Engineer: The target is a Nudix hydrolase domain-containing protein from Bacillaceae.

Target sequence: MAFYKLLGLSDTNIDRQIKIREAVRAIIIQDDLILLLQTITGGYKFPGGGVEEGETCTEALIREVAEETGYTSCRVKEKAGEVVERRIDEYDDRFIFQMNSHFYICELNDFALAAQQLDTYEAELGFIPKWVAIDEAIEENKKAIGKIKNHTWLKRENFVLEELKVMLINH

Starting nanobody, numbered sequentially along the chain: EVQLQASGGGLVQAGGSLRLSCAASRSLTYVIISGWYRQAPGKQRELVASIVDVDITNYPDSVKGRFAISRDNAENTVYLQMNSLKPEDTAVYYCNTENDFGRSFWGQGTQVTVSS

Analyst: All structures and binding effects here are computed, not measured.

Engineer: The first mutant changes binder isoleucine 32 to tyrosine, arginine 103 to asparagine and phenylalanine 105 to aspartate. Ile32 rests against target Asn150, His151 and Trp153; the others touch target Tyr91, and Arg103 pairs with target Asp89. Good or bad for predicted binding?

Analyst: Very bad. Tyr32 reaches target Tyr121 and Leu125, but Asn103 trades the salt bridge for a hydrogen bond to target Arg21, and Asp105 has no steady partner. Uncovering Tyr91 may contribute.

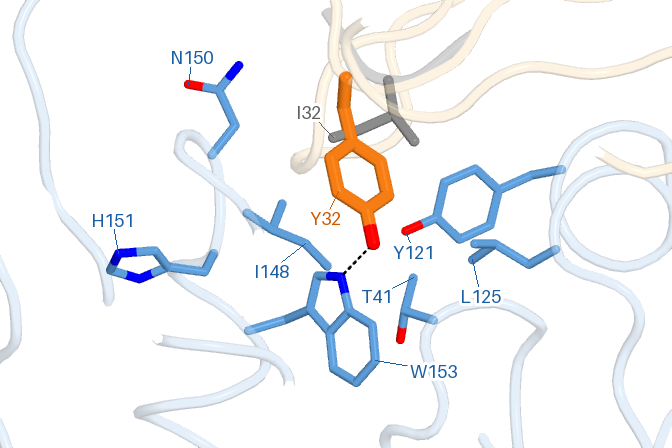
Isoleucine 32 to tyrosine near target Tyr121 and Trp153, with the old side chain gray, the new one orange and target residues blue. Throughout, dashed lines are the polar contacts of just the one model drawn; the text follows the consensus of the predictions, so the two can differ.

Engineer: Say we engineer isoleucine 33 to valine, where the binder touches target Tyr121 and Glu124. Predicted gain, loss or no real change?

Analyst: No real change. Valine keeps both contacts, so the extra carbon seems dispensable. The starting design stays.

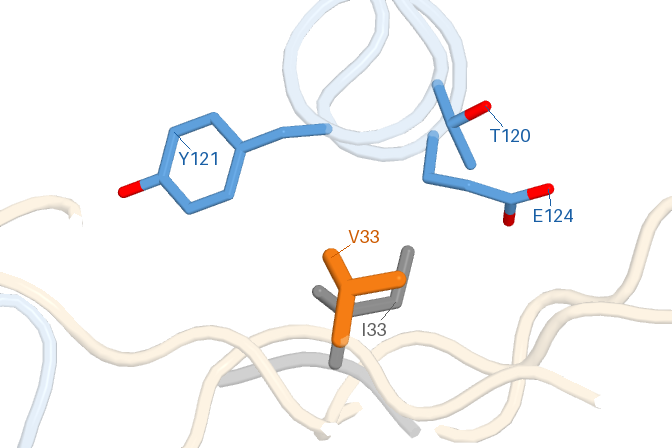
Isoleucine 33 to valine, beside target Tyr121 and Glu124.

Engineer: Binder Tyr30 lies against target Arg87, Glu90 and Thr152, its backbone bonding to Glu90. In the model, does tyrosine 30 to proline tighten or loosen the complex?

Analyst: It loosens it greatly. Proline still touches Arg87, but binder residues 29 and 30 both lose their backbone bonds to Glu90. Its rigid ring and missing amide hydrogen probably disrupt this stretch of CDR1.

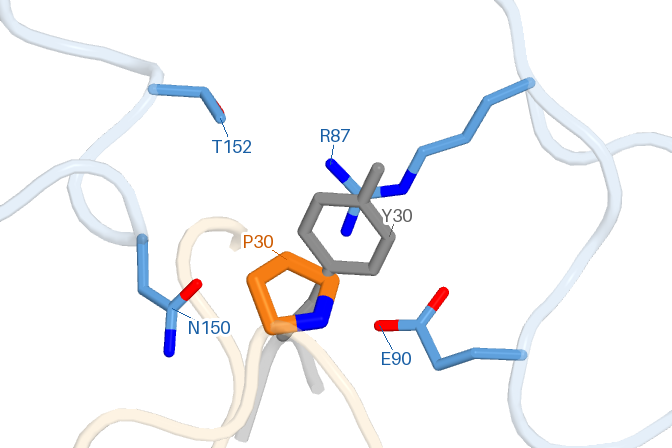
Tyrosine 30 to proline, near target Arg87 and Glu90.

Engineer: Do isoleucine 32 to leucine and valine 54 to glycine together weaken or strengthen predicted binding? Ile32 meets target Asn150, His151 and Trp153; Val54 meets target Thr41 and Ile148.

Analyst: They strengthen it, making this the best design so far. Leu32 keeps Trp153, Gly54 only grazes the target, and binder Gly35 gains a backbone bond to target Tyr121. The loops may settle better, though neither mutation can be credited alone.

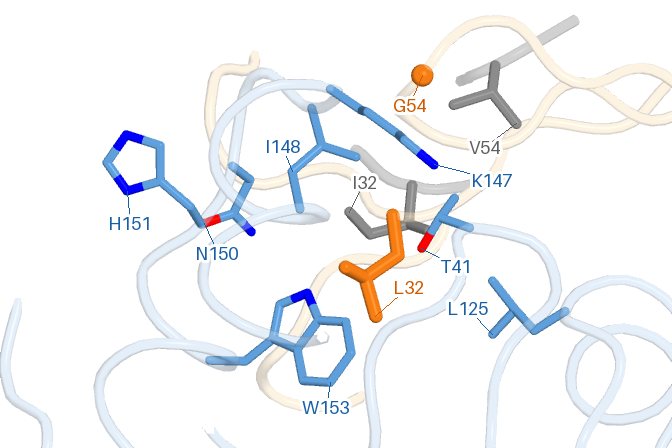
Isoleucine 32 to leucine and valine 54 to glycine, with target Ile148 and Trp153.

Engineer: Next come glutamate 98 to histidine and aspartate 100 to glutamate, in CDR3. Glu98 touches target Tyr121, and Asp100 forms a salt bridge with target Arg87. Is predicted binding up, down or flat?

Analyst: Down. His98 adds contact with target Thr120, but Glu100 bonds to target Thr152 and Trp153 without the salt bridge. The longer acid may sit poorly for Arg87.

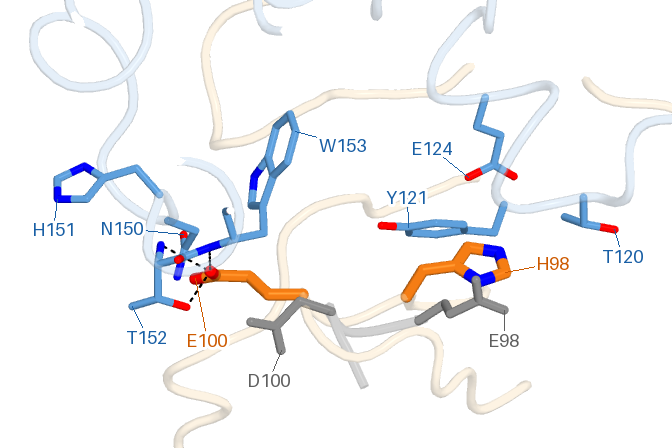
Glutamate 98 to histidine and aspartate 100 to glutamate, with target Tyr121 and Thr152.

Engineer: Are tyrosine 30 to phenylalanine, glycine 54 to histidine and isoleucine 56 to asparagine tolerated without losing predicted affinity? Tyr30 contacts target Arg87, Glu90 and Asn150, Gly54 brushes target Lys147 and Ile148, and Ile56 covers target Ile40 and Thr41.

Analyst: No, much is lost. Phe30 keeps only Glu90, without its backbone bonds, His54 finds no lasting partner, and Asn56 keeps only Ile40. Both CDR1 and CDR2 lose contacts, so the blame may be shared.

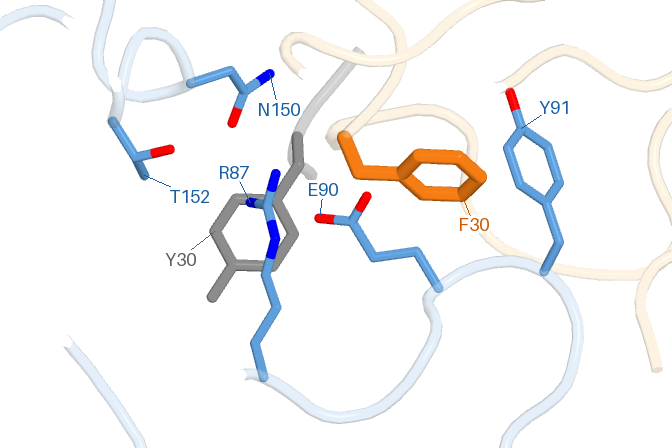
Tyrosine 30 to phenylalanine, near target Arg87, Glu90 and Asn150.

Engineer: Binder Leu32 leans on target Trp153. Is leucine 32 to tryptophan good or bad for predicted binding?

Analyst: Bad. The ring also reaches target Lys45, Leu125 and His151, but binder Tyr30 loses its backbone bond to target Asn150. The bulk probably displaces the loop.

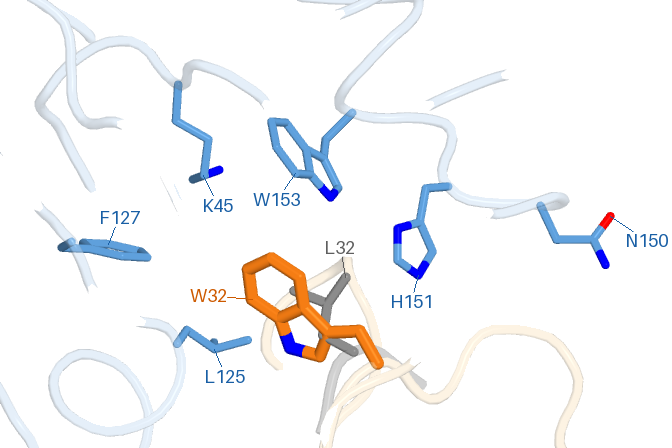
Leucine 32 to tryptophan, among target Leu125, His151 and Trp153.

Engineer: Say we combine isoleucine 33 to valine, glutamate 98 to histidine and asparagine 99 to aspartate. Ile33 touches target Tyr121, Glu124 and Leu125, Glu98 touches Tyr121, and Asn99 hydrogen-bonds to target Glu90. Predicted gain, loss or no real change?

Analyst: Gain, and all three enter the best design so far. Val33 keeps its contacts, His98 hydrogen-bonds to Glu124, and Asp99 engages target Arg87 and Tyr91. Replacing an acid near Glu124 plausibly helps, but that mutation isn't isolated.

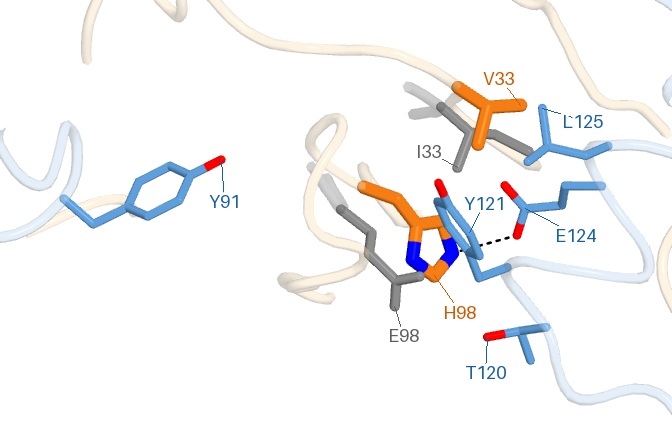
Isoleucine 33 to valine and glutamate 98 to histidine, beside target Tyr121 and Glu124.

Engineer: Binder Gly35 bonds to target Glu124 through its backbone. Does glycine 35 to asparagine tighten or loosen the modelled complex?

Analyst: It loosens it sharply. Asn35 barely reaches Glu124, the bond disappears, and binder Leu32 leaves target Tyr121 and Trp153. There seems to be no room for this side chain.

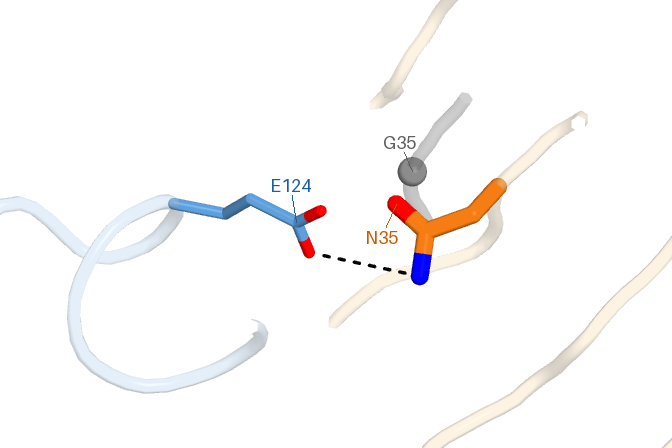
Glycine 35 to asparagine, by target Glu124.

Engineer: Do valine 33 to leucine and histidine 98 to valine weaken or strengthen predicted binding? Val33 touches target Tyr121, Glu124 and Leu125; His98 touches target Thr120 and Tyr121 and bonds to Glu124.

Analyst: They weaken it. Both new residues still meet Tyr121, but neither holds Glu124. Valine's side chain cannot replace histidine's hydrogen bond, a likely part of the cost.

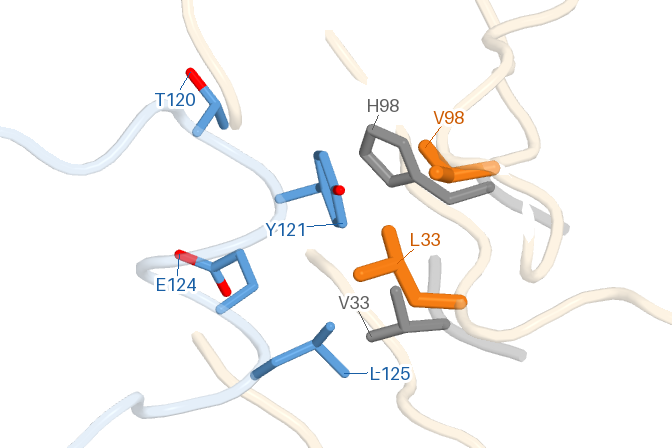
Valine 33 to leucine and histidine 98 to valine, near target Tyr121 and Glu124.

Engineer: Binder Val52 sits against target Ile40 and Thr41. With valine 52 to threonine, is predicted binding up, down or flat?

Analyst: Up, so this becomes the best design so far. The similarly shaped but more polar threonine keeps only Ile40, and binder Arg26 now rests on target Glu90. These contacts don't readily explain the gain.

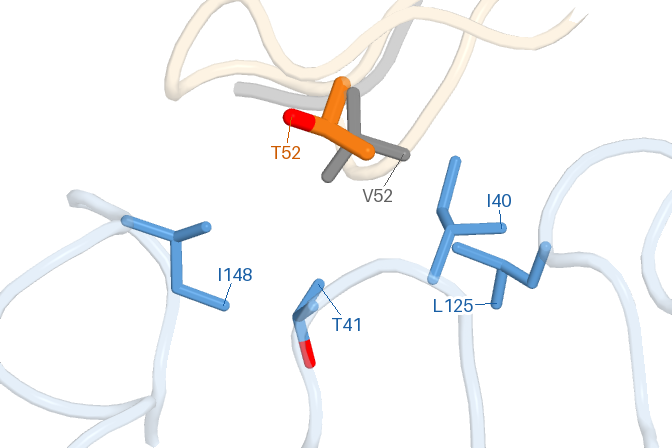
Valine 52 to threonine, near target Ile40 and Thr41.

Engineer: Are serine 34 to proline and aspartate 100 to glutamine tolerated, by predicted affinity? Ser34 skims target Glu124, and Asp100 pairs with target Arg87.

Analyst: No, it drops steeply. Pro34 has no steady contact, and neutral Gln100 touches Arg87 and target Glu90 without a salt bridge. The lost charge, proline's backbone constraint or both could be responsible.

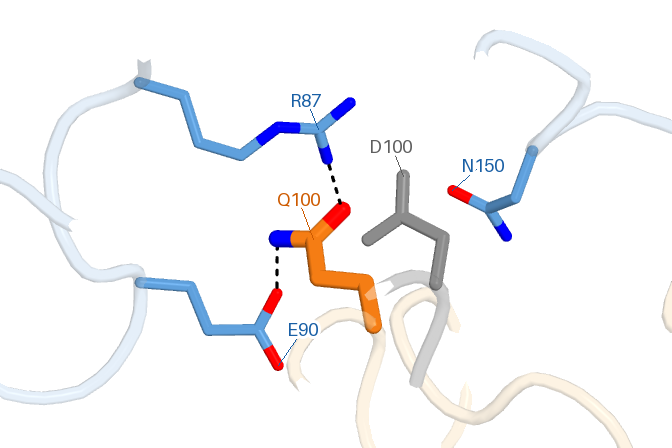
Aspartate 100 to glutamine, beside target Arg87 and Glu90.

Engineer: Take valine 33 to isoleucine, glycine 54 to valine and histidine 98 to leucine. Val33 contacts target Glu124 and Leu125, Gly54 grazes target Lys147 and Ile148, and His98 bonds to target Thr120 and Glu124. Good or bad for predicted binding?

Analyst: Very bad. Ile33 adds target Tyr121 and Val54 settles on Ile148, but Leu98 loses both hydrogen bonds. Position 33 accepted either residue earlier, so suspicion falls more on 54 and 98.

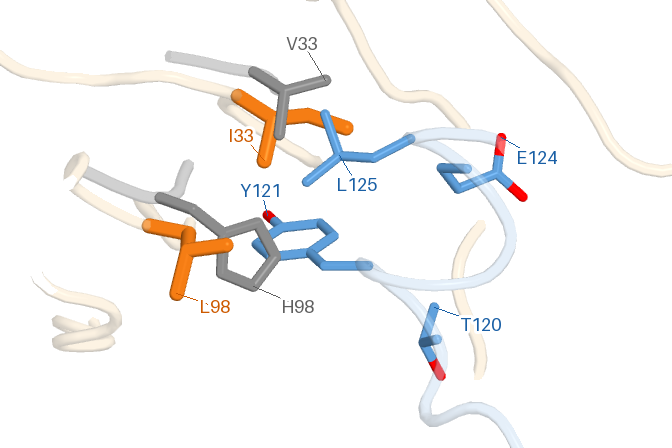
Valine 33 to isoleucine and histidine 98 to leucine, near target Thr120 and Glu124.

Engineer: Say we engineer aspartate 99 to phenylalanine. Asp99 now touches and hydrogen-bonds to target Tyr91. Predicted gain, loss or no real change?

Analyst: No real change. Phe99 hardly meets Tyr91, suggesting that bond is dispensable, or is offset by a new one from binder His98 to the backbone of target Tyr121. Asp99 stays.

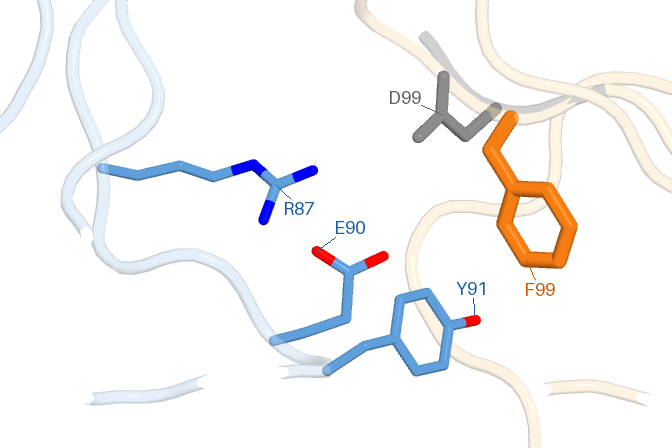
Aspartate 99 to phenylalanine, near target Tyr91.

Engineer: Do leucine 32 to aspartate, valine 33 to leucine and histidine 98 to valine tighten or loosen the modelled complex? Leu32 contacts target Tyr121, Asn150 and Trp153, Val33 contacts target Glu124 and Leu125, and His98 bonds to target Thr120 and Glu124.

Analyst: They loosen it greatly. Asp32 hydrogen-bonds to Tyr121 but leaves Trp153, Leu33 leaves Leu125, and Val98 loses both bonds. The latter two mutations cost less on an earlier background, hinting that an acid suits the aromatic surroundings of position 32 poorly.

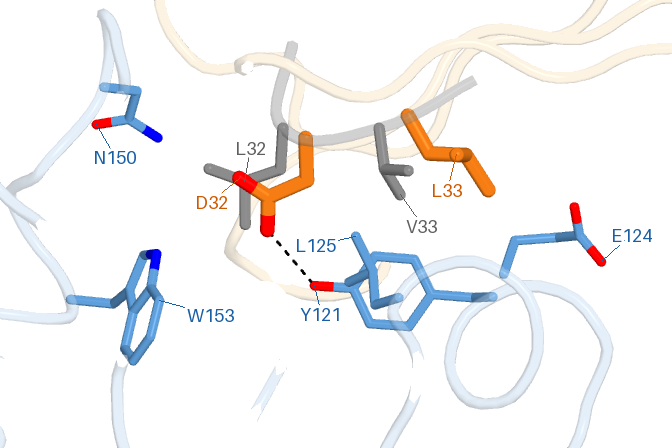
Leucine 32 to aspartate and valine 33 to leucine, near target Tyr121 and Trp153.

Engineer: Which design comes out best, and what does this target want?

Analyst: The one carrying Leu32, Val33, Thr52, Gly54, His98 and Asp99. It is predicted to bind far better than the start, with a confidently modelled interface.

Final sequence: EVQLQASGGGLVQAGGSLRLSCAASRSLTYVLVSGWYRQAPGKQRELVASITDGDITNYPDSVKGRFAISRDNAENTVYLQMNSLKPEDTAVYYCNTHDDFGRSFWGQGTQVTVSS

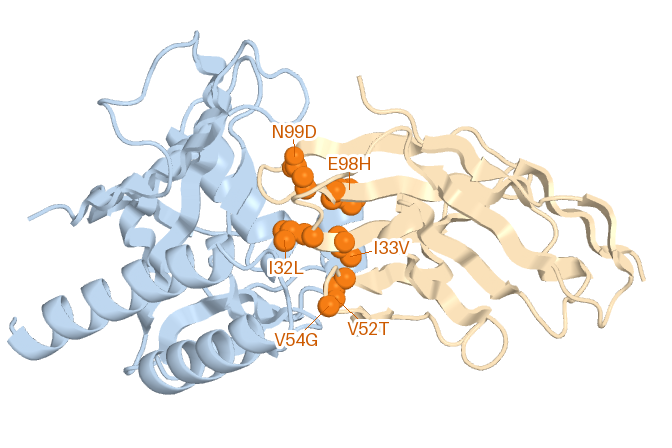
The final complex, with the target pale blue, the binder pale orange and the changed side chains as orange spheres.

Analyst: The predictions favor a CDR1 backbone that can bond to target Glu90 and Asn150, with Tyr30 retained. They favor a medium-sized hydrophobic residue at binder position 32 against target Trp153, and valine or isoleucine at 33. Around target Glu124, they favor glycine at 35 and hydrogen-bonding histidine at 98. In CDR2, they favor threonine at 52 and, less certainly, glycine at 54.

In CDR3, they favor keeping Asp100 paired with target Arg87, Arg103 with target Asp89, and Phe105 on target Tyr91, though those were changed only in combinations. Binder Phe101 lies on target Phe97 and Met99 but goes untested, while position 99 looks permissive. They argue against proline at 30, tryptophan or aspartate at 32, asparagine at 35, and trading hydrogen bonds for hydrophobic contact at 98.